Swapping side chains on a minibinder against an Hsp70 family protein

The target was an Hsp70 family protein from Actinomycetes.

Target sequence: MAKAVGIDLGTTNSVIAVWEAGEEKVIPNAEGARTTPSVVAFTEDGERLVGQLARRQSILNPKGTISSAKRFIGRSFDEIKEEANAVGFDVVEGPNGEARFNIRGKQYAPEEISAQVLRKLVDDASKFLGEKVTEAVITVPGSSHLSVESCSRVDLGAS

Starting binder: MTEILIKLILLAIKVVHRKKKKAKGIFVSAKSRLVIIIFEDGSIYIYEYDPEKDELKLKRKFKYQ

All structures and binding outcomes here were estimated computationally, and none was measured.

The predicted effect of the first mutant, E3Y, F27V, V28Y and L34W, was much weaker binding than the starting design, which served as the reference. Binder Glu3 had formed a salt bridge with target Arg119, while binder Phe27 and Val28 lay along the target's strand, Val28 pairing backbones with Ala136. The mutant could not be placed reliably, and no single swap could be blamed.

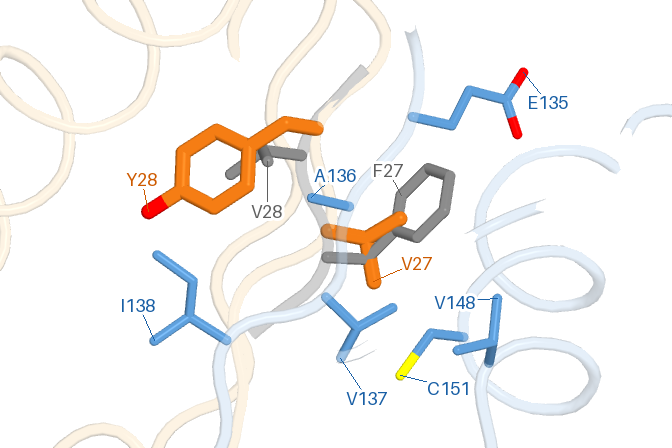
F27V and V28Y near target Glu135, Ala136 and Cys151, with old side chains gray, new ones orange and target residues blue. Only one of the repeated predictions is pictured each time, with dashes for its possible hydrogen bonds; some don't hold up in repeat predictions, and the text doesn't count them.

With L5H, L10N, G25M and A30S, the target was predicted to be held far more weakly, and no dependable pose was found. Helix residues Leu5 and Leu10 of the binder had rested against target Val122 and Leu118, respectively. Polar replacements may have suited these greasy surfaces poorly, though the other swaps could have contributed.

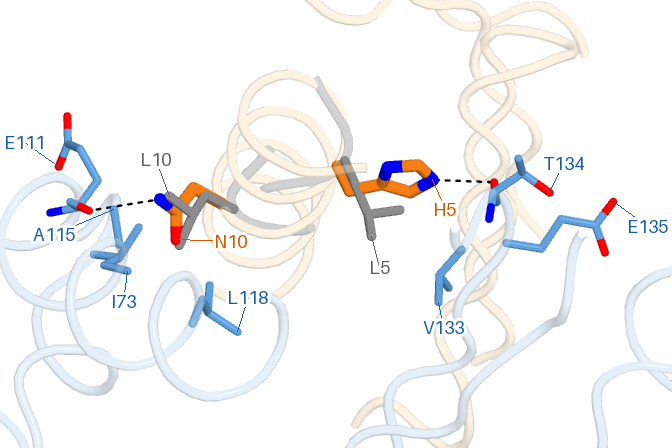
L10N and L5H near target Ala115, Leu118 and Val133.

Under I6T, predicted binding deteriorated sharply. Binder Ile6 had nestled against target Ala115, Leu118 and Arg119, but threonine reached only the first two. A new hydrogen bond from binder Thr2 to target Asp123 did not compensate. The smaller, more polar side chain probably covered this patch less well.

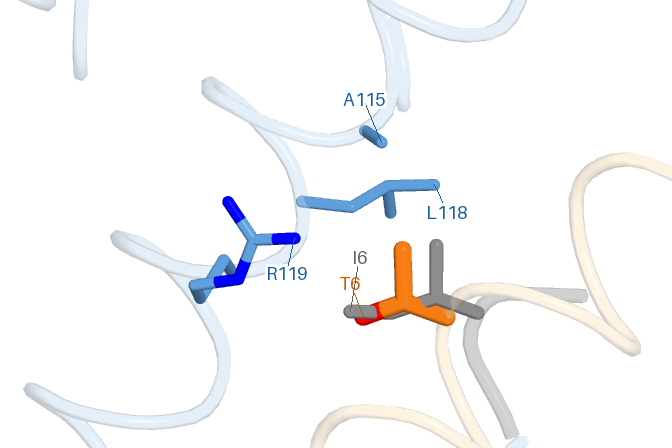
I6T beside target Ala115, Leu118 and Arg119.

Together, I6G, K24E, F27I and V28S were expected to weaken binding greatly, and no convincing complex emerged. Glycine removed the binder's Ile6 side chain and tends to destabilize helices. The other swaps altered the binder strand that had met target Leu146, Glu135 and Ala136, so the cause stayed ambiguous.

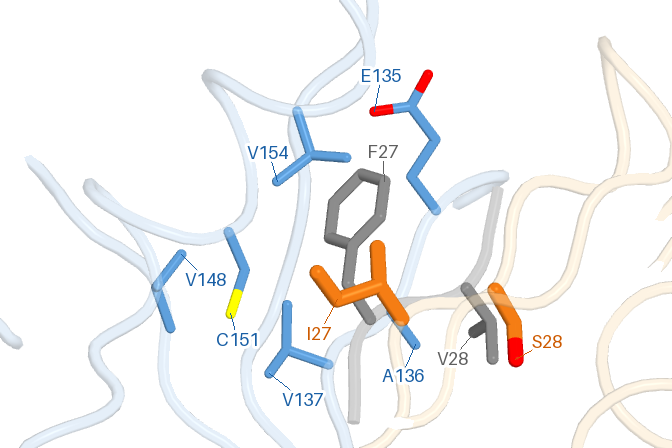
F27I and V28S near target Glu135, Ala136 and Cys151.

When I6F was tried, modelled binding dropped steeply, leaving no trustworthy pose. Phenylalanine kept the position hydrophobic, but its ring may have been too bulky for the space beside target Ala115 and Leu118.

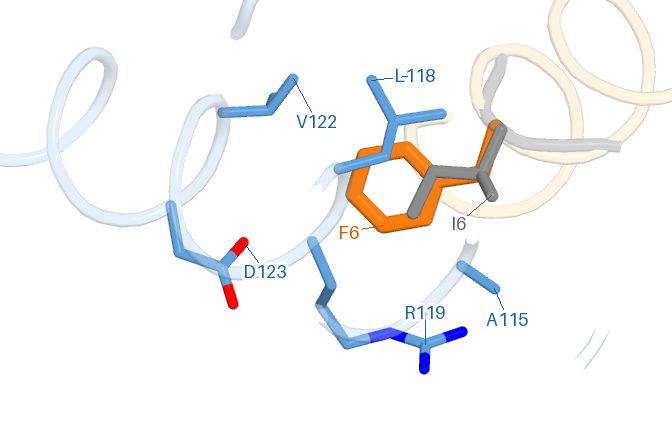
I6F with target Ala115, Leu118 and Arg119.

The computed verdict on K24R was that it made little difference. Binder Lys24 had leaned on target Leu146, whereas arginine found no lasting partner, and binder Ile26 picked up target Val140. The lysine contact seemed dispensable, but the reference stayed unchanged.

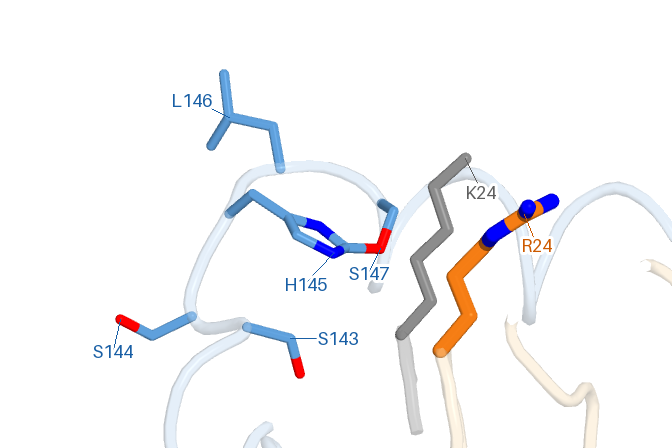
K24R near target Ser143 and Leu146.

The predicted effect of I6Y was far weaker binding, with no reliable placement on the target. Both aromatic rings had now fared badly at binder position 6, as had threonine, suggesting that the site required isoleucine's shape as well as its hydrophobicity.

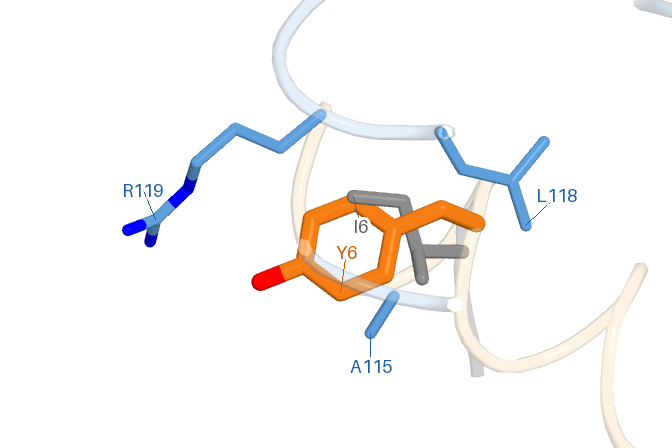
I6Y beside target Ala115, Leu118 and Arg119.

With I46Y, the target was predicted to be held more tightly. Binder Ile46, on the third strand, had made no consistent contact, but the longer tyrosine reached target Asp155, plausibly extending the interface. Binder His17 also traded its packing against target Gly74 for contact with Arg71 and a hydrogen bond to the Ile73 backbone. This mutant became the reference.

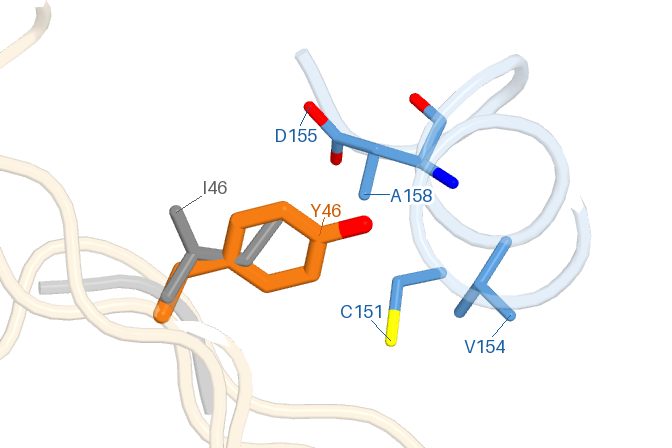
I46Y near target Val154 and Asp155.

Under E3N, L5K, I13T and R60L, modelled binding fell far below the reference, and the pose became uncertain. Asparagine gave up the charge that paired with target Arg119, lysine put a charge where binder Leu5 had met target Val122 and Val133, and threonine replaced the isoleucine against target Ile73. Any of these could have hurt. Binder Arg60 had only grazed the target.

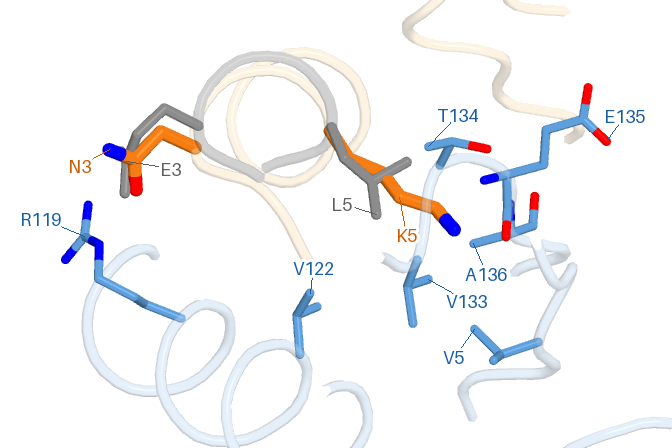
L5K and E3N, laid onto the earlier design's pose, near target Arg119, Val122 and Val133.

The combination of S29K, K31E, I36T and I38H was expected to improve binding. Binder Lys29 lost serine's hydrogen bond to target Glu135 but still lay against that residue, where a positive charge may have been welcome, although no salt bridge appeared. Binder Glu31 sat more fully against target Thr134, and binder Phe27 gained target Val137. On the binder's second strand, Thr36 made no regular contact and His38 gave up isoleucine's contact with target Leu146. No swap could be credited alone, and all four entered the reference.

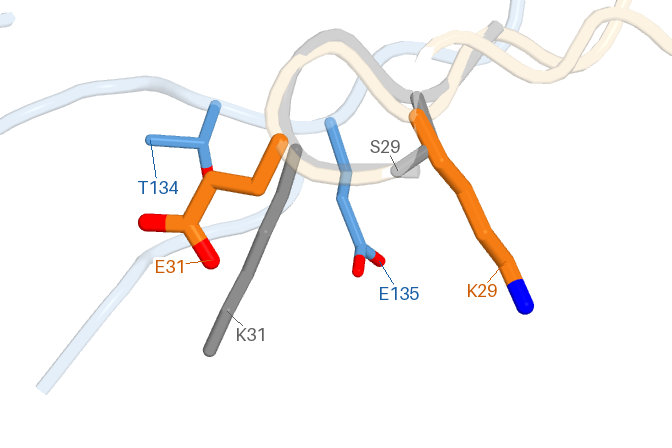
S29K and K31E beside target Thr134 and Glu135.

When E3R, I13V, R18E and H38S were tried, computed binding dropped heavily. Charge reversal at binder position 3 broke the salt bridge with target Arg119, the shorter Val13 hardly reached target Ile73, and Glu18 lost arginine's hydrogen bond to the target's Gly74 backbone. The salt bridge from binder Lys14 to target Glu111 also vanished. These losses along the helix probably mattered more than the faint contact lost with binder His38.

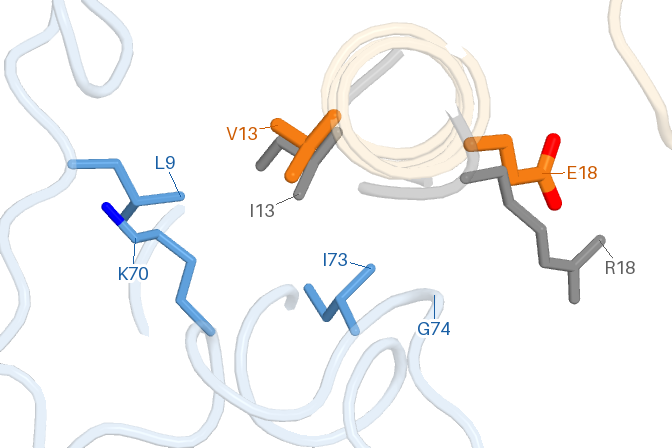
I13V and R18E near target Ile73 and Gly74.

The model judged I13F detrimental. Binder Ile13 had touched target Ile73, but phenylalanine settled against Glu111 and Leu118 instead, and the binder shifted. Its Ile6 lost target Ala115, and its Lys14 lost the salt bridge with target Glu111. The ring apparently found room at the expense of neighbouring contacts.

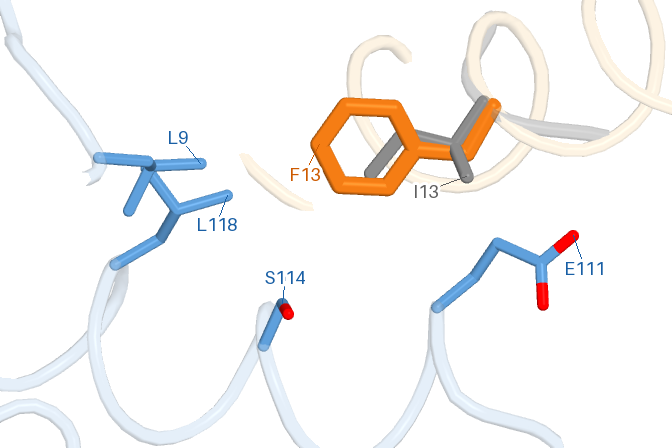
I13F near target Glu111 and Leu118, with the old binder laid onto the new pose.

Made on the current reference, K24R was predicted to leave binding neither stronger nor weaker. Like lysine, the binder's arginine touched target Leu146 and hydrogen-bonded through its backbone to target Ser143. A backbone bond need not depend on the side chain, which may explain the tolerance. The swap was not kept.

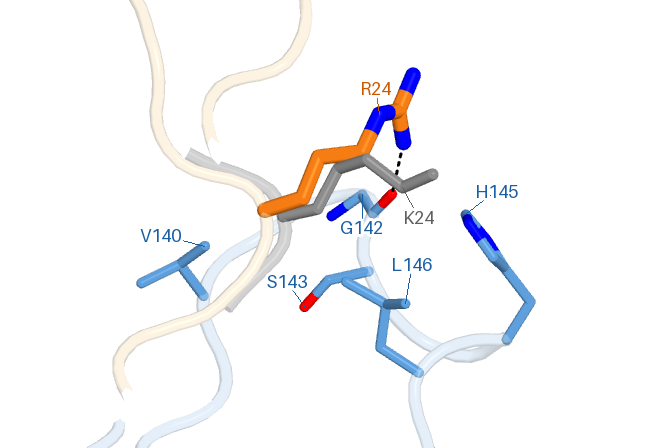
K24R beside target Ser143 and Leu146.

With L34E, the target was predicted to be held about equally tightly. Binder Leu34 had only brushed target Leu156, and glutamate made no sustained contact, so there was probably little to lose. The reference kept leucine.

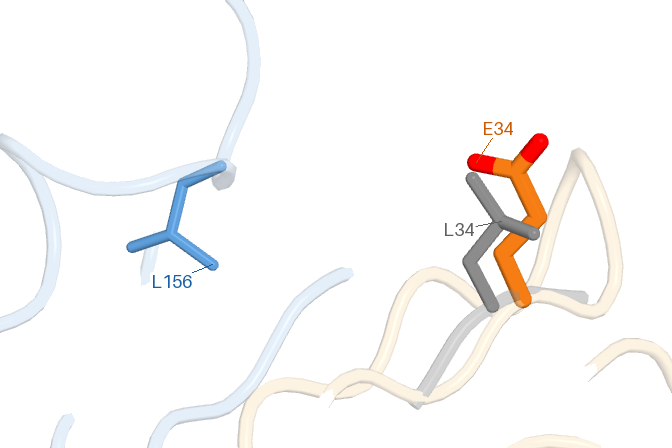
L34E near target Leu156.

Under G25R, modelled binding held steady. Binder Gly25 had skimmed target Ile138 and Leu146, while arginine lay against Val137. The added contact brought no clear benefit, and the swap was left out.

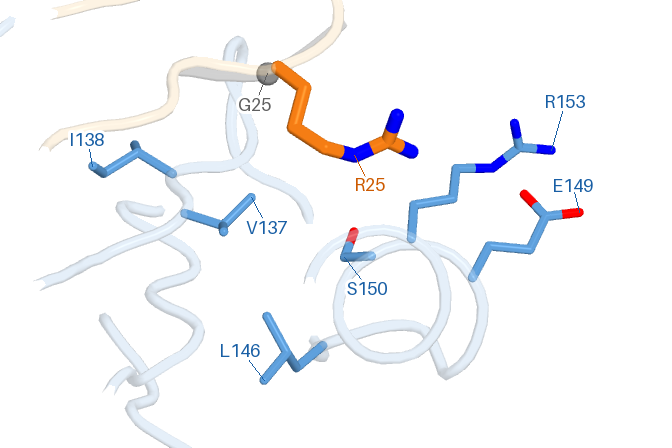
G25R near target Val137, Ile138 and Leu146.

Together, K24R, H38L, Y46I and F62A were expected to weaken binding. Binder Tyr46 had by now been resting on target Val154 and Leu156, and binder Phe62 on Val154. Their smaller replacements lost these contacts, Leu38 only grazed Val154, and Arg24 lost its hold on the target. Since K24R alone had been neutral and I46Y favourable, removing the rings was a plausible cause, though not an isolated one.

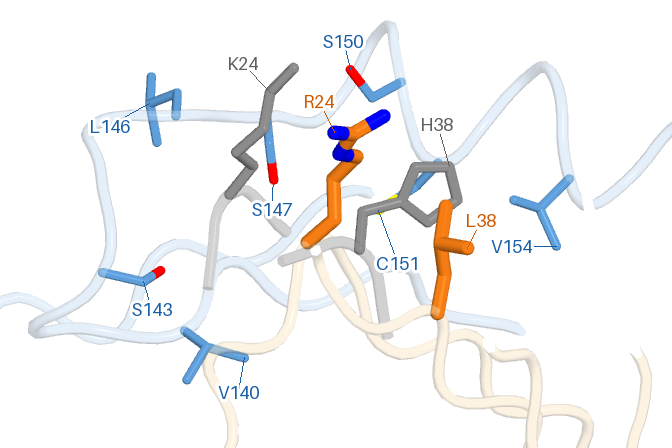
K24R and H38L near target Ser143, Leu146 and Val154.

The best design therefore carried S29K, K31E, I36T, I38H and I46Y, and was predicted to bind far better than the start.

Final binder: MTEILIKLILLAIKVVHRKKKKAKGIFVKAESRLVTIHFEDGSIYYYEYDPEKDELKLKRKFKYQ

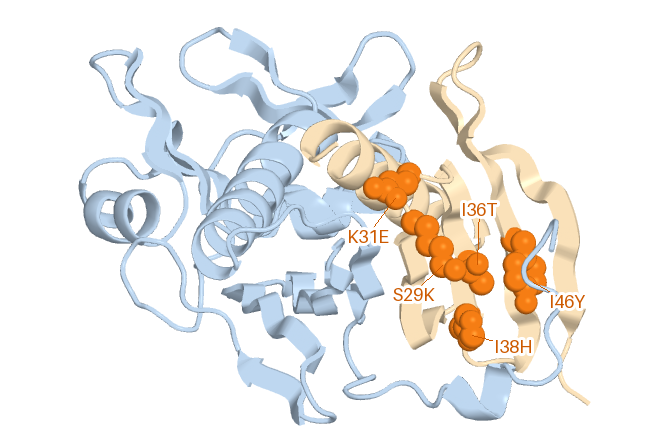
The whole final complex, with the target pale blue, the binder pale orange and side chains that differ from the start as orange spheres.

The predictions favoured a binder helix with aliphatic side chains at positions 5, 6, 9, 10 and 13, covering target Ile73, Ala115, Leu118 and Val122. The evidence was clearest for binder Ile6, where threonine and aromatic rings were costly, and Ile13, where phenylalanine disturbed the pose. Charged partners flanked this patch, binder Glu3 for target Arg119 and binder Lys14 for target Glu111, though neither was tested alone.

The favoured design also paired the backbones of its Ile26, Val28 and Ala30 with target Ile138, Ala136 and Thr134, and brought its aromatic Tyr46 and Phe62 against the target's Val154 region. Binder positions 24, 25 and 34 tolerated the single swaps tried without gain. Overall, the predictions favoured adding reach at the edge of the binder's sheet while avoiding polar, smaller or bulkier replacements on the hydrophobic face of its helix.